# Editing a helical minibinder against a Phaseoleae glutaredoxin domain

The target is a glutaredoxin domain-containing protein from Phaseoleae, and its sequence may represent a single domain. The starting design is a 78-residue minibinder.

Target: MERITKLASQKAVVIFSKSSCGMSHAIKRLFYEQGVGPAIYELDEDTRGKEMEWALMRLGCNPSVPAVFVGGKFVGSANTVMTLHLNGSLKKMLRDAGALWL

Starting design: SPPPEGESAEERRERRRRKRRELLREKKALERNYRKTLRKVRSGGEDVSPERIDSFKRLYAEMMRDMERQLEELDRED

Modelled complex:
Amino acid sequence: MERITKLASQKAVVIFSKSSCGMSHAIKRLFYEQGVGPAIYELDEDTRGKEMEWALMRLGCNPSVPAVFVGGKFVGSANTVMTLHLNGSLKKMLRDAGALWL
Amino acid sequence: SPPPEGESAEERRERRRRKRRELLREKKALERNYRKTLRKVRSGGEDVSPERIDSFKRLYAEMMRDMERQLEELDRED
């Protein structure tokens, strides 16, 4: 848990993923289209990856990846991000986190 | 993608079957959410620009395409 919290606070948008996770590419592109460059951490390339995956599941992320954090706060996985994007809440969260200056 | 070190042939087949089931469940859940979210926009509850609708549809299509590629890869014998 502490490692997740530390990494998630390092940029306005942080995504925990696995190199085998197909949905991560789509979500990365979404943030780039918003003008935001997310920090990406690949759990299958991290020695603590299993521990971190367990922590994400305890936060309620199901499936455990991709897990998206905005402003250091857990947002959700792919389904949640899709909903928040369409209804405009994701843009507001990005602005509140200081990621959007317009 | 490389198998876990020391994995037997049967263990590899079980891992692929499990991953296939997971992907199919994820695809179904994603489609369900996509349809539900679009219904909310169509019922007039939200003021959503055509550009954002197009971006949402592209996000969905890309996610589905990526999962379909993974399923195809799992169906190949390597």

All structures and binding effects here are computed, and only experiments could confirm them.

The binder lays two helices against the target. Helix 1 runs along target N79, M82, T83 and L86, while helix 2 stretches from target H85 and L86 across M82 to A26, M23 and G22. Binder L59 and M63 sit on hydrophobic surface, flanked by salt bridges from binder R58 to target E33 and binder E62 to target R29. This design is the first lead.

## The loop and helix 2

V48A, in the loop between the helices, leaves predicted affinity about level. Alanine touches target L86 as valine does, although binder Y34 loses its contact with target M82. Valine's extra methyl groups seem dispensable, and the starting design remains the current lead.

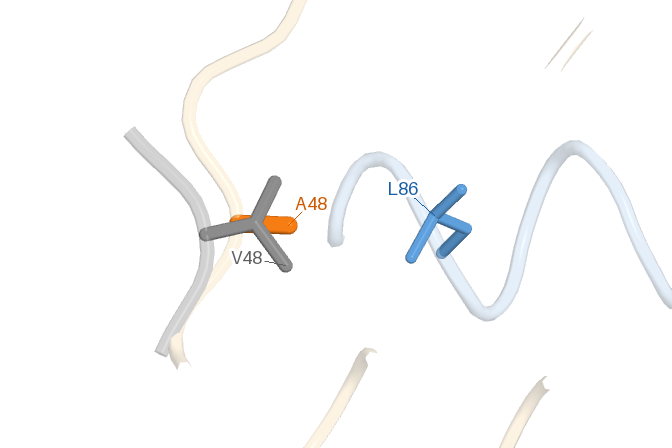
V48A beside target L86, with the old side chain gray, the new one orange and target residues blue. Each close-up shows one of several predicted models, with close polar atoms joined by dashes; the discussion ignores those that don't recur across predictions.

L38I/R52K/F56I/E62D underperforms in silico and is dropped. Binder position 38 loses a marginal contact with target L86, and K52 hydrogen-bonds to the backbone of target H85 instead of L86. Binder I56 still covers target M82 and L86, adding H85, and D62 keeps the salt bridge. Binder N33 also loses its hydrogen bond to target T83. The cost cannot be assigned to any one edit.

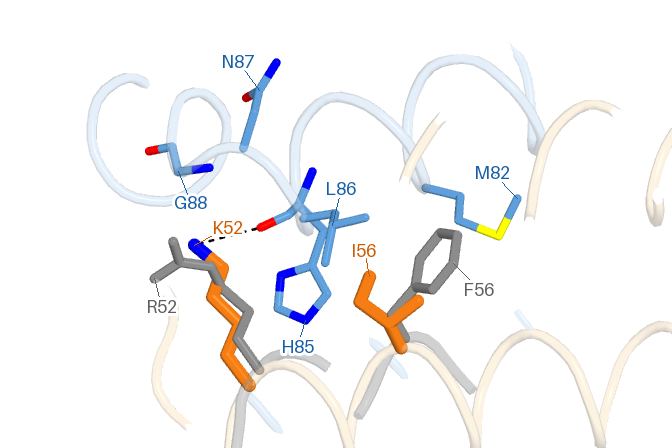
R52K and F56I with target M82, H85, L86, N87 and G88.

With D66G, predicted affinity rises sharply. The helix 2 aspartate lies against target G22, whereas glycine hardly reaches it. Glycine usually destabilizes a helix, so the likely benefit is relief from crowding or from burying an unpaired charge. This design becomes the current lead.

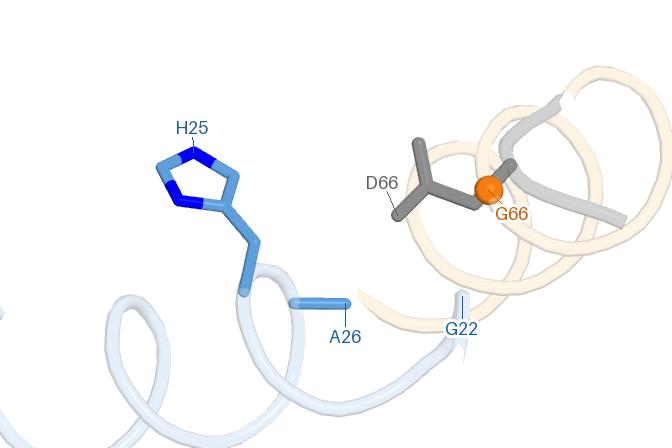
D66G near target G22, H25 and A26.

M67L makes no appreciable difference in silico. Both side chains rest on target M23, suggesting that either hydrophobic shape serves. The lead keeps methionine.

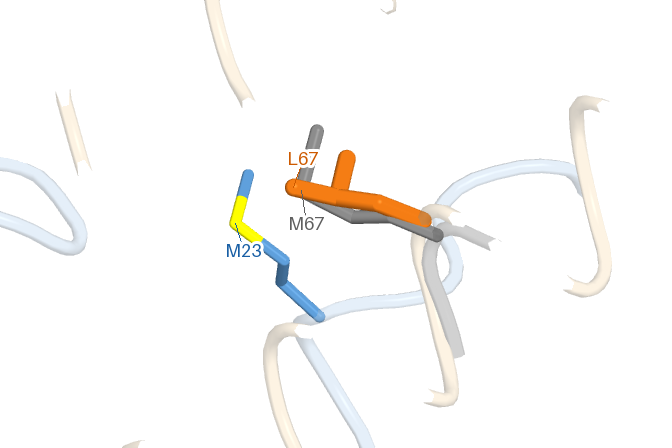
M67L against target M23.

Predicted affinity holds steady with Q70E. In the current lead, binder Q70 lies along target S20, C21 and G22 and hydrogen-bonds to the S20 and G22 backbone. Glutamate retains the C21 contact and the G22 bond, so the link to S20 appears expendable. Glutamine stays.

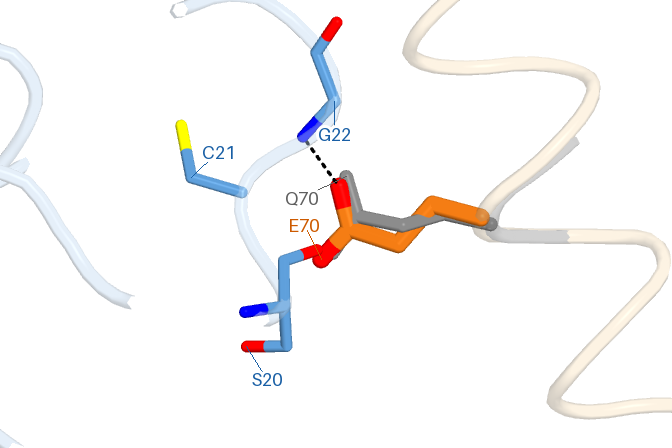
Q70E beside target S20, C21 and G22.

F56A performs about as well as the current lead in silico. Alanine gives up the ring's contact with target M82 but still meets L86. Meanwhile, binder Y34, T37 and R52 gain contacts with target L86, T83 and H85, respectively, which may compensate. The edit is not kept.

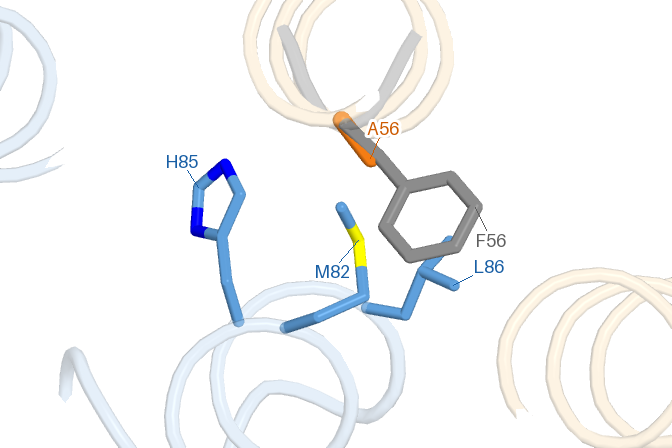
F56A with target M82, H85 and L86.

## Helix 1 at target T83 and L86

T37L outperforms the current lead in silico and replaces it. Threonine hydrogen-bonds to target T83 and touches L86, while leucine gives up the bond and packs against both. Nonpolar coverage seems to be worth more here than the hydroxyl, and leucine is also the better helix former.

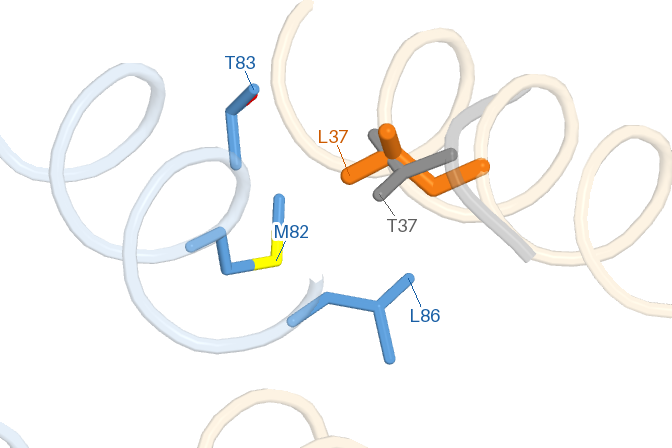
T37L facing target M82, T83 and L86.

Predicted affinity falls with L37V, so leucine stays. Valine meets the same target residues, T83 and L86, but binder N33 loses contact with target M82. Despite added contacts from binder R52 and Q70, a short, beta-branched residue, like the earlier threonine, probably fills this site less well.

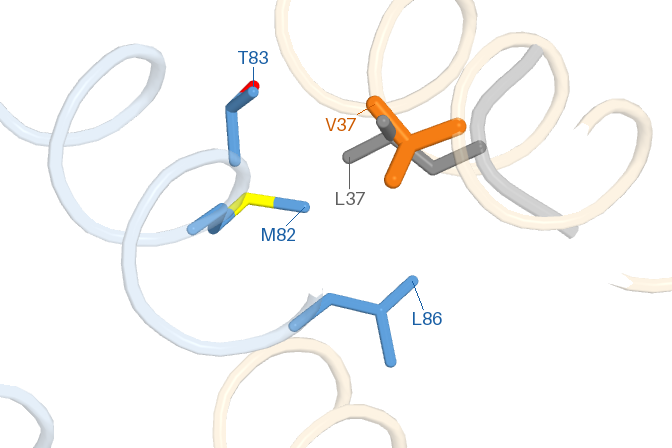
L37V facing target M82, T83 and L86.

## The polar edges and the loop

E62D on its own leaves predicted affinity essentially unchanged. The shorter acid packs less against target R29 but preserves the salt bridge and the contact with target A26. Either length apparently delivers the charge, and the current lead stands.

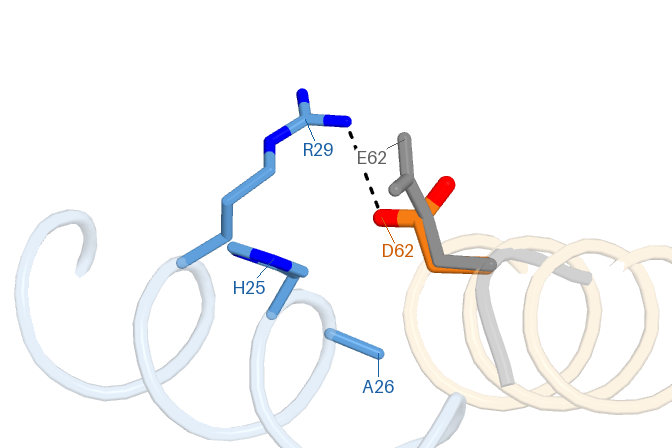
E62D near target H25, A26 and R29.

For E26N/A29S/V48A/E62D, predicted affinity increases, and all four edits pass into the current lead. Binder N26 stays on target P63, and serine's hydroxyl turns a glancing contact with target N79 into a hydrogen bond. Binder A48 largely withdraws from target L86, while D62 holds the salt bridge. Elsewhere, binder E46 settles on target L86 and N87, binder L37 reaches target M82, and binder S55 loses a hydrogen bond to target E33. V48A and E62D were each neutral alone, which points toward the helix 1 edits without isolating either.

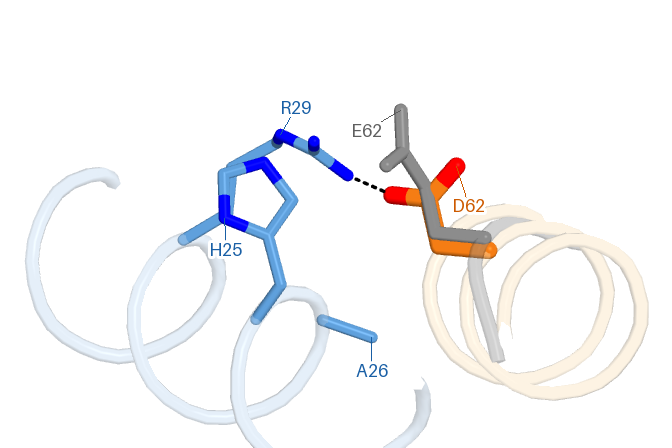
E62D, one of the four edits, with target H25, A26 and R29.

E46M neither raises nor lowers predicted affinity appreciably. Methionine lies on target L86 and N87 just as glutamate does, so this loop contact seems indifferent to charge. Glutamate is retained.

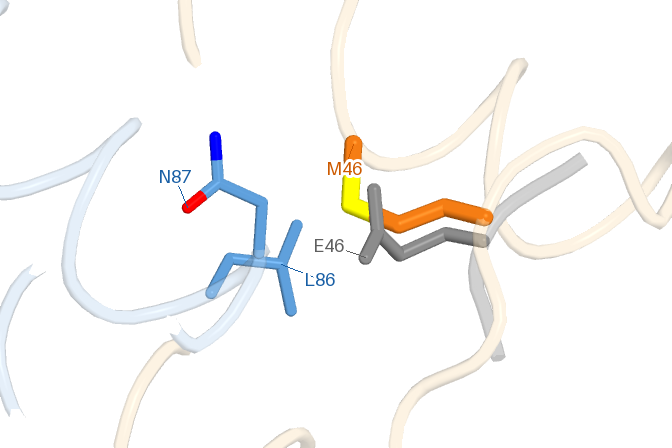
E46M beside target L86 and N87.

K19E is also neutral in silico and is set aside. Neither residue at this helix 1 position makes a lasting target contact, which may explain why reversing the charge matters little, even with small contact shifts along helix 2.

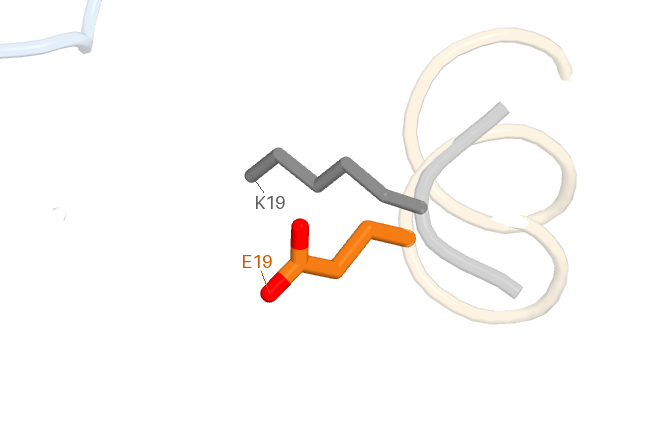
K19E, with no target residue close enough to draw.

## The central patch and its surroundings

With M63L, predicted affinity stays about the same. Leucine covers the patch that methionine does, formed by target M23, A26, I27, A78 and M82, although binder L59 slips off target I27. The site seems to accept either nonpolar side chain, and the lead keeps M63.

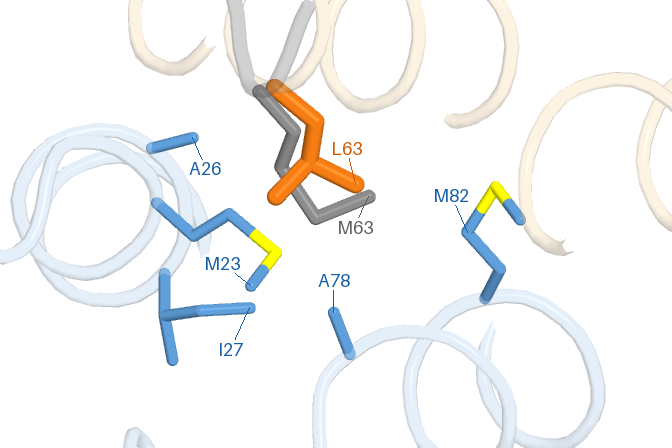
M63L among target M23, A26, I27, A78 and M82.

L30A/N33F/D62E/M63L underperforms by a wide margin in silico and is discarded. Binder A30 abandons leucine's contacts with target A78 and M82 and only grazes N79. Binder F33 touches target N79 but cannot reproduce asparagine's hydrogen bonds to N79 and T83. Binder E62 trades the salt bridge for a hydrogen bond to target H25, and L63 loses target A78. Earlier single swaps at 62 and 63 were tolerated, making the helix 1 edits the likelier causes.

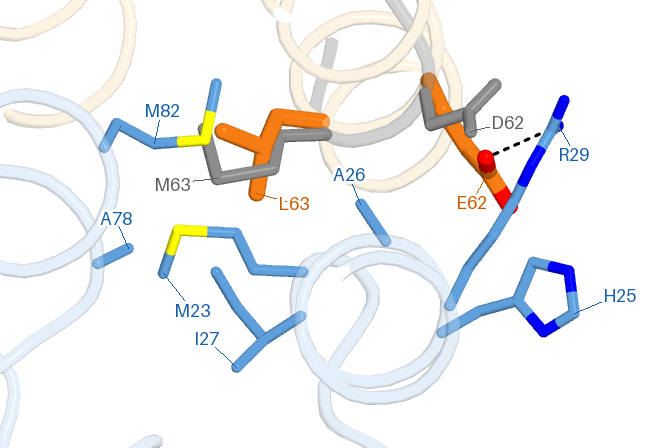
M63L and D62E with target M23, H25, A26, I27, R29, A78 and M82.

Predicted affinity drops steeply for S1K/L37W/V41K/R52Q, leaving the current lead in place. The binder's first residue is peripheral either way. Binder W37 hydrogen-bonds to target T83 but loses M82, and K41 leaves target L86. Binder Q52 lacks arginine's bond to the L86 backbone and only brushes that region, while binder E46 lets go of target L86 and N87. Together, the edits plausibly loosen the enclosure around L86.

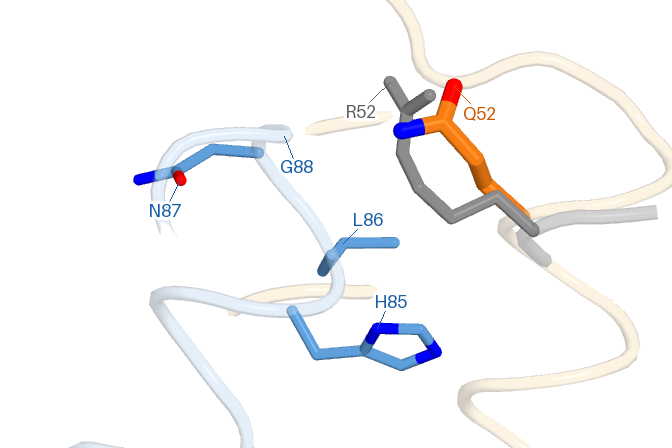
R52Q near target H85, L86, N87 and G88.

L37A/F56K/D62Y/Q70M brings a large decrease in predicted affinity and is not adopted. It cannot be placed reliably on the target, so its contacts are unknown. The edits shrink binder L37, put a charge where F56 covers target M82 and L86, remove the acid paired with target R29, and replace the hydrogen-bonding amide of Q70. Any of these could contribute.

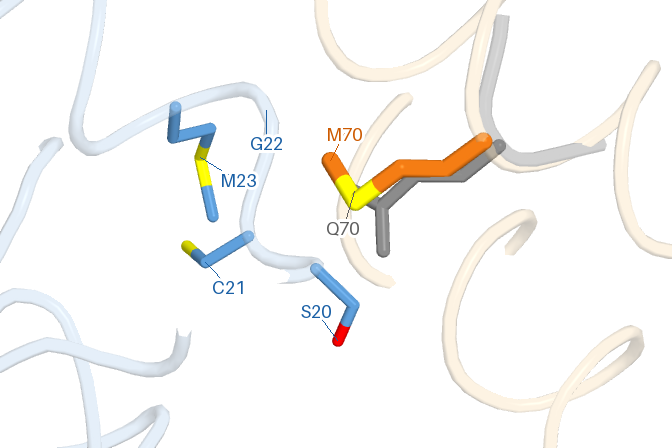
Q70M, laid onto the earlier design's pose, with target S20, C21, G22 and M23.

L30F/L37Y/F56P/Q70Y heavily underperforms in silico, and the lead is unchanged. The binder shifts on the target, with Y70 moving to target N62 and P63. Binder F30 loses target A78, Y37 keeps only target L86, and P56 scarcely reaches target M82 or L86. Binder S29 and N33 each lose hydrogen bonding to target N79. Proline may distort helix 2 and the rings may crowd the interface, but these effects cannot be separated.

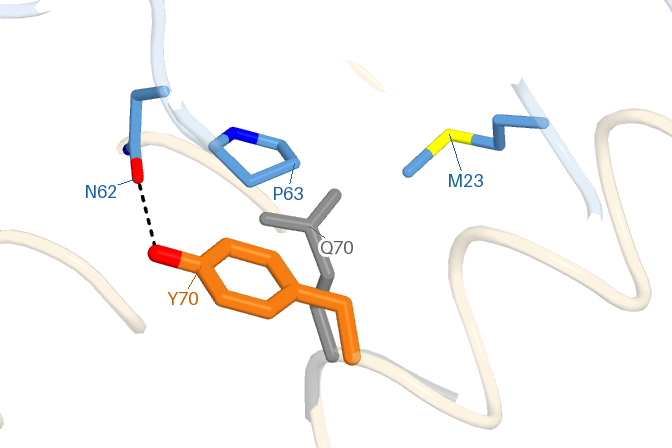
Q70Y with target M23, N62 and P63, the old binder laid onto the new pose.

E11A leaves predicted affinity where it is. This helix 1 position stays clear of the target with either side chain, consistent with the lack of effect. The edit is not carried forward.

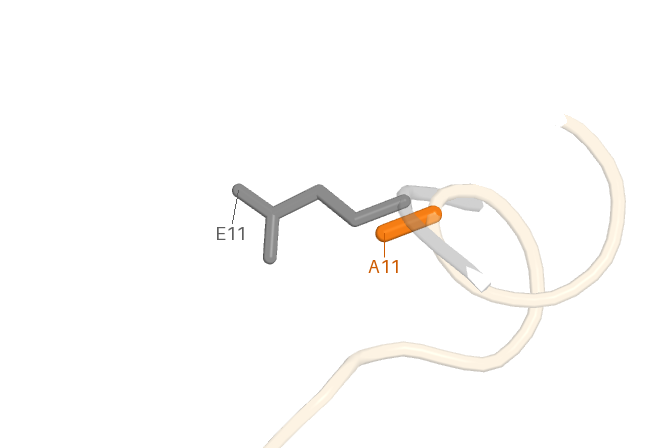
E11A, with no target residue near enough to draw.

## What this target wants from a binder

The best design overall carries E26N/A29S/T37L/V48A/E62D/D66G. It far outperforms the starting design in silico, and its interface is predicted with confidence.

Final design: SPPPEGESAEERRERRRRKRRELLRNKKSLERNYRKLLRKVRSGGEDASPERIDSFKRLYADMMRGMERQLEELDRED

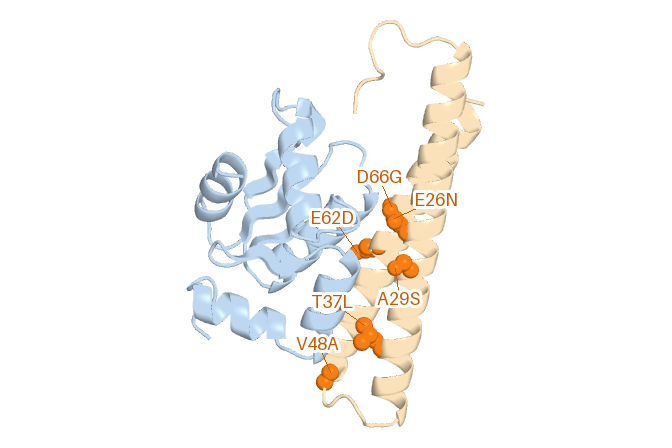
The final complex, target pale blue and binder pale orange, with side chains that differ from the start as orange spheres.

The predictions favor a hydrophobic center, with binder L30, L37, L59 and M63 covering the surface from target M23 and I27 to M82 and L86. The clearest single-edit preferences are glycine over aspartate at binder 66, beside target G22, and leucine over threonine or valine at binder 37. Methionine and leucine both suit binder 63 and 67.

Around that center, the favored design has binder S29 and N33 hydrogen-bonding to target N79, V41 and R52 flanking target L86, and an acid of either length at binder 62 facing target R29. Binder 11, 19, 46, 48, 56 and 70 each tolerate the single edit tried there.

The predictions disfavor combinations that strip the hydrogen bonds of binder N33, replace L30 or L37 with alanine or an aromatic ring, or put lysine at 41 or lysine or proline at 56. These warnings come from grouped edits, so each is less certain on its own.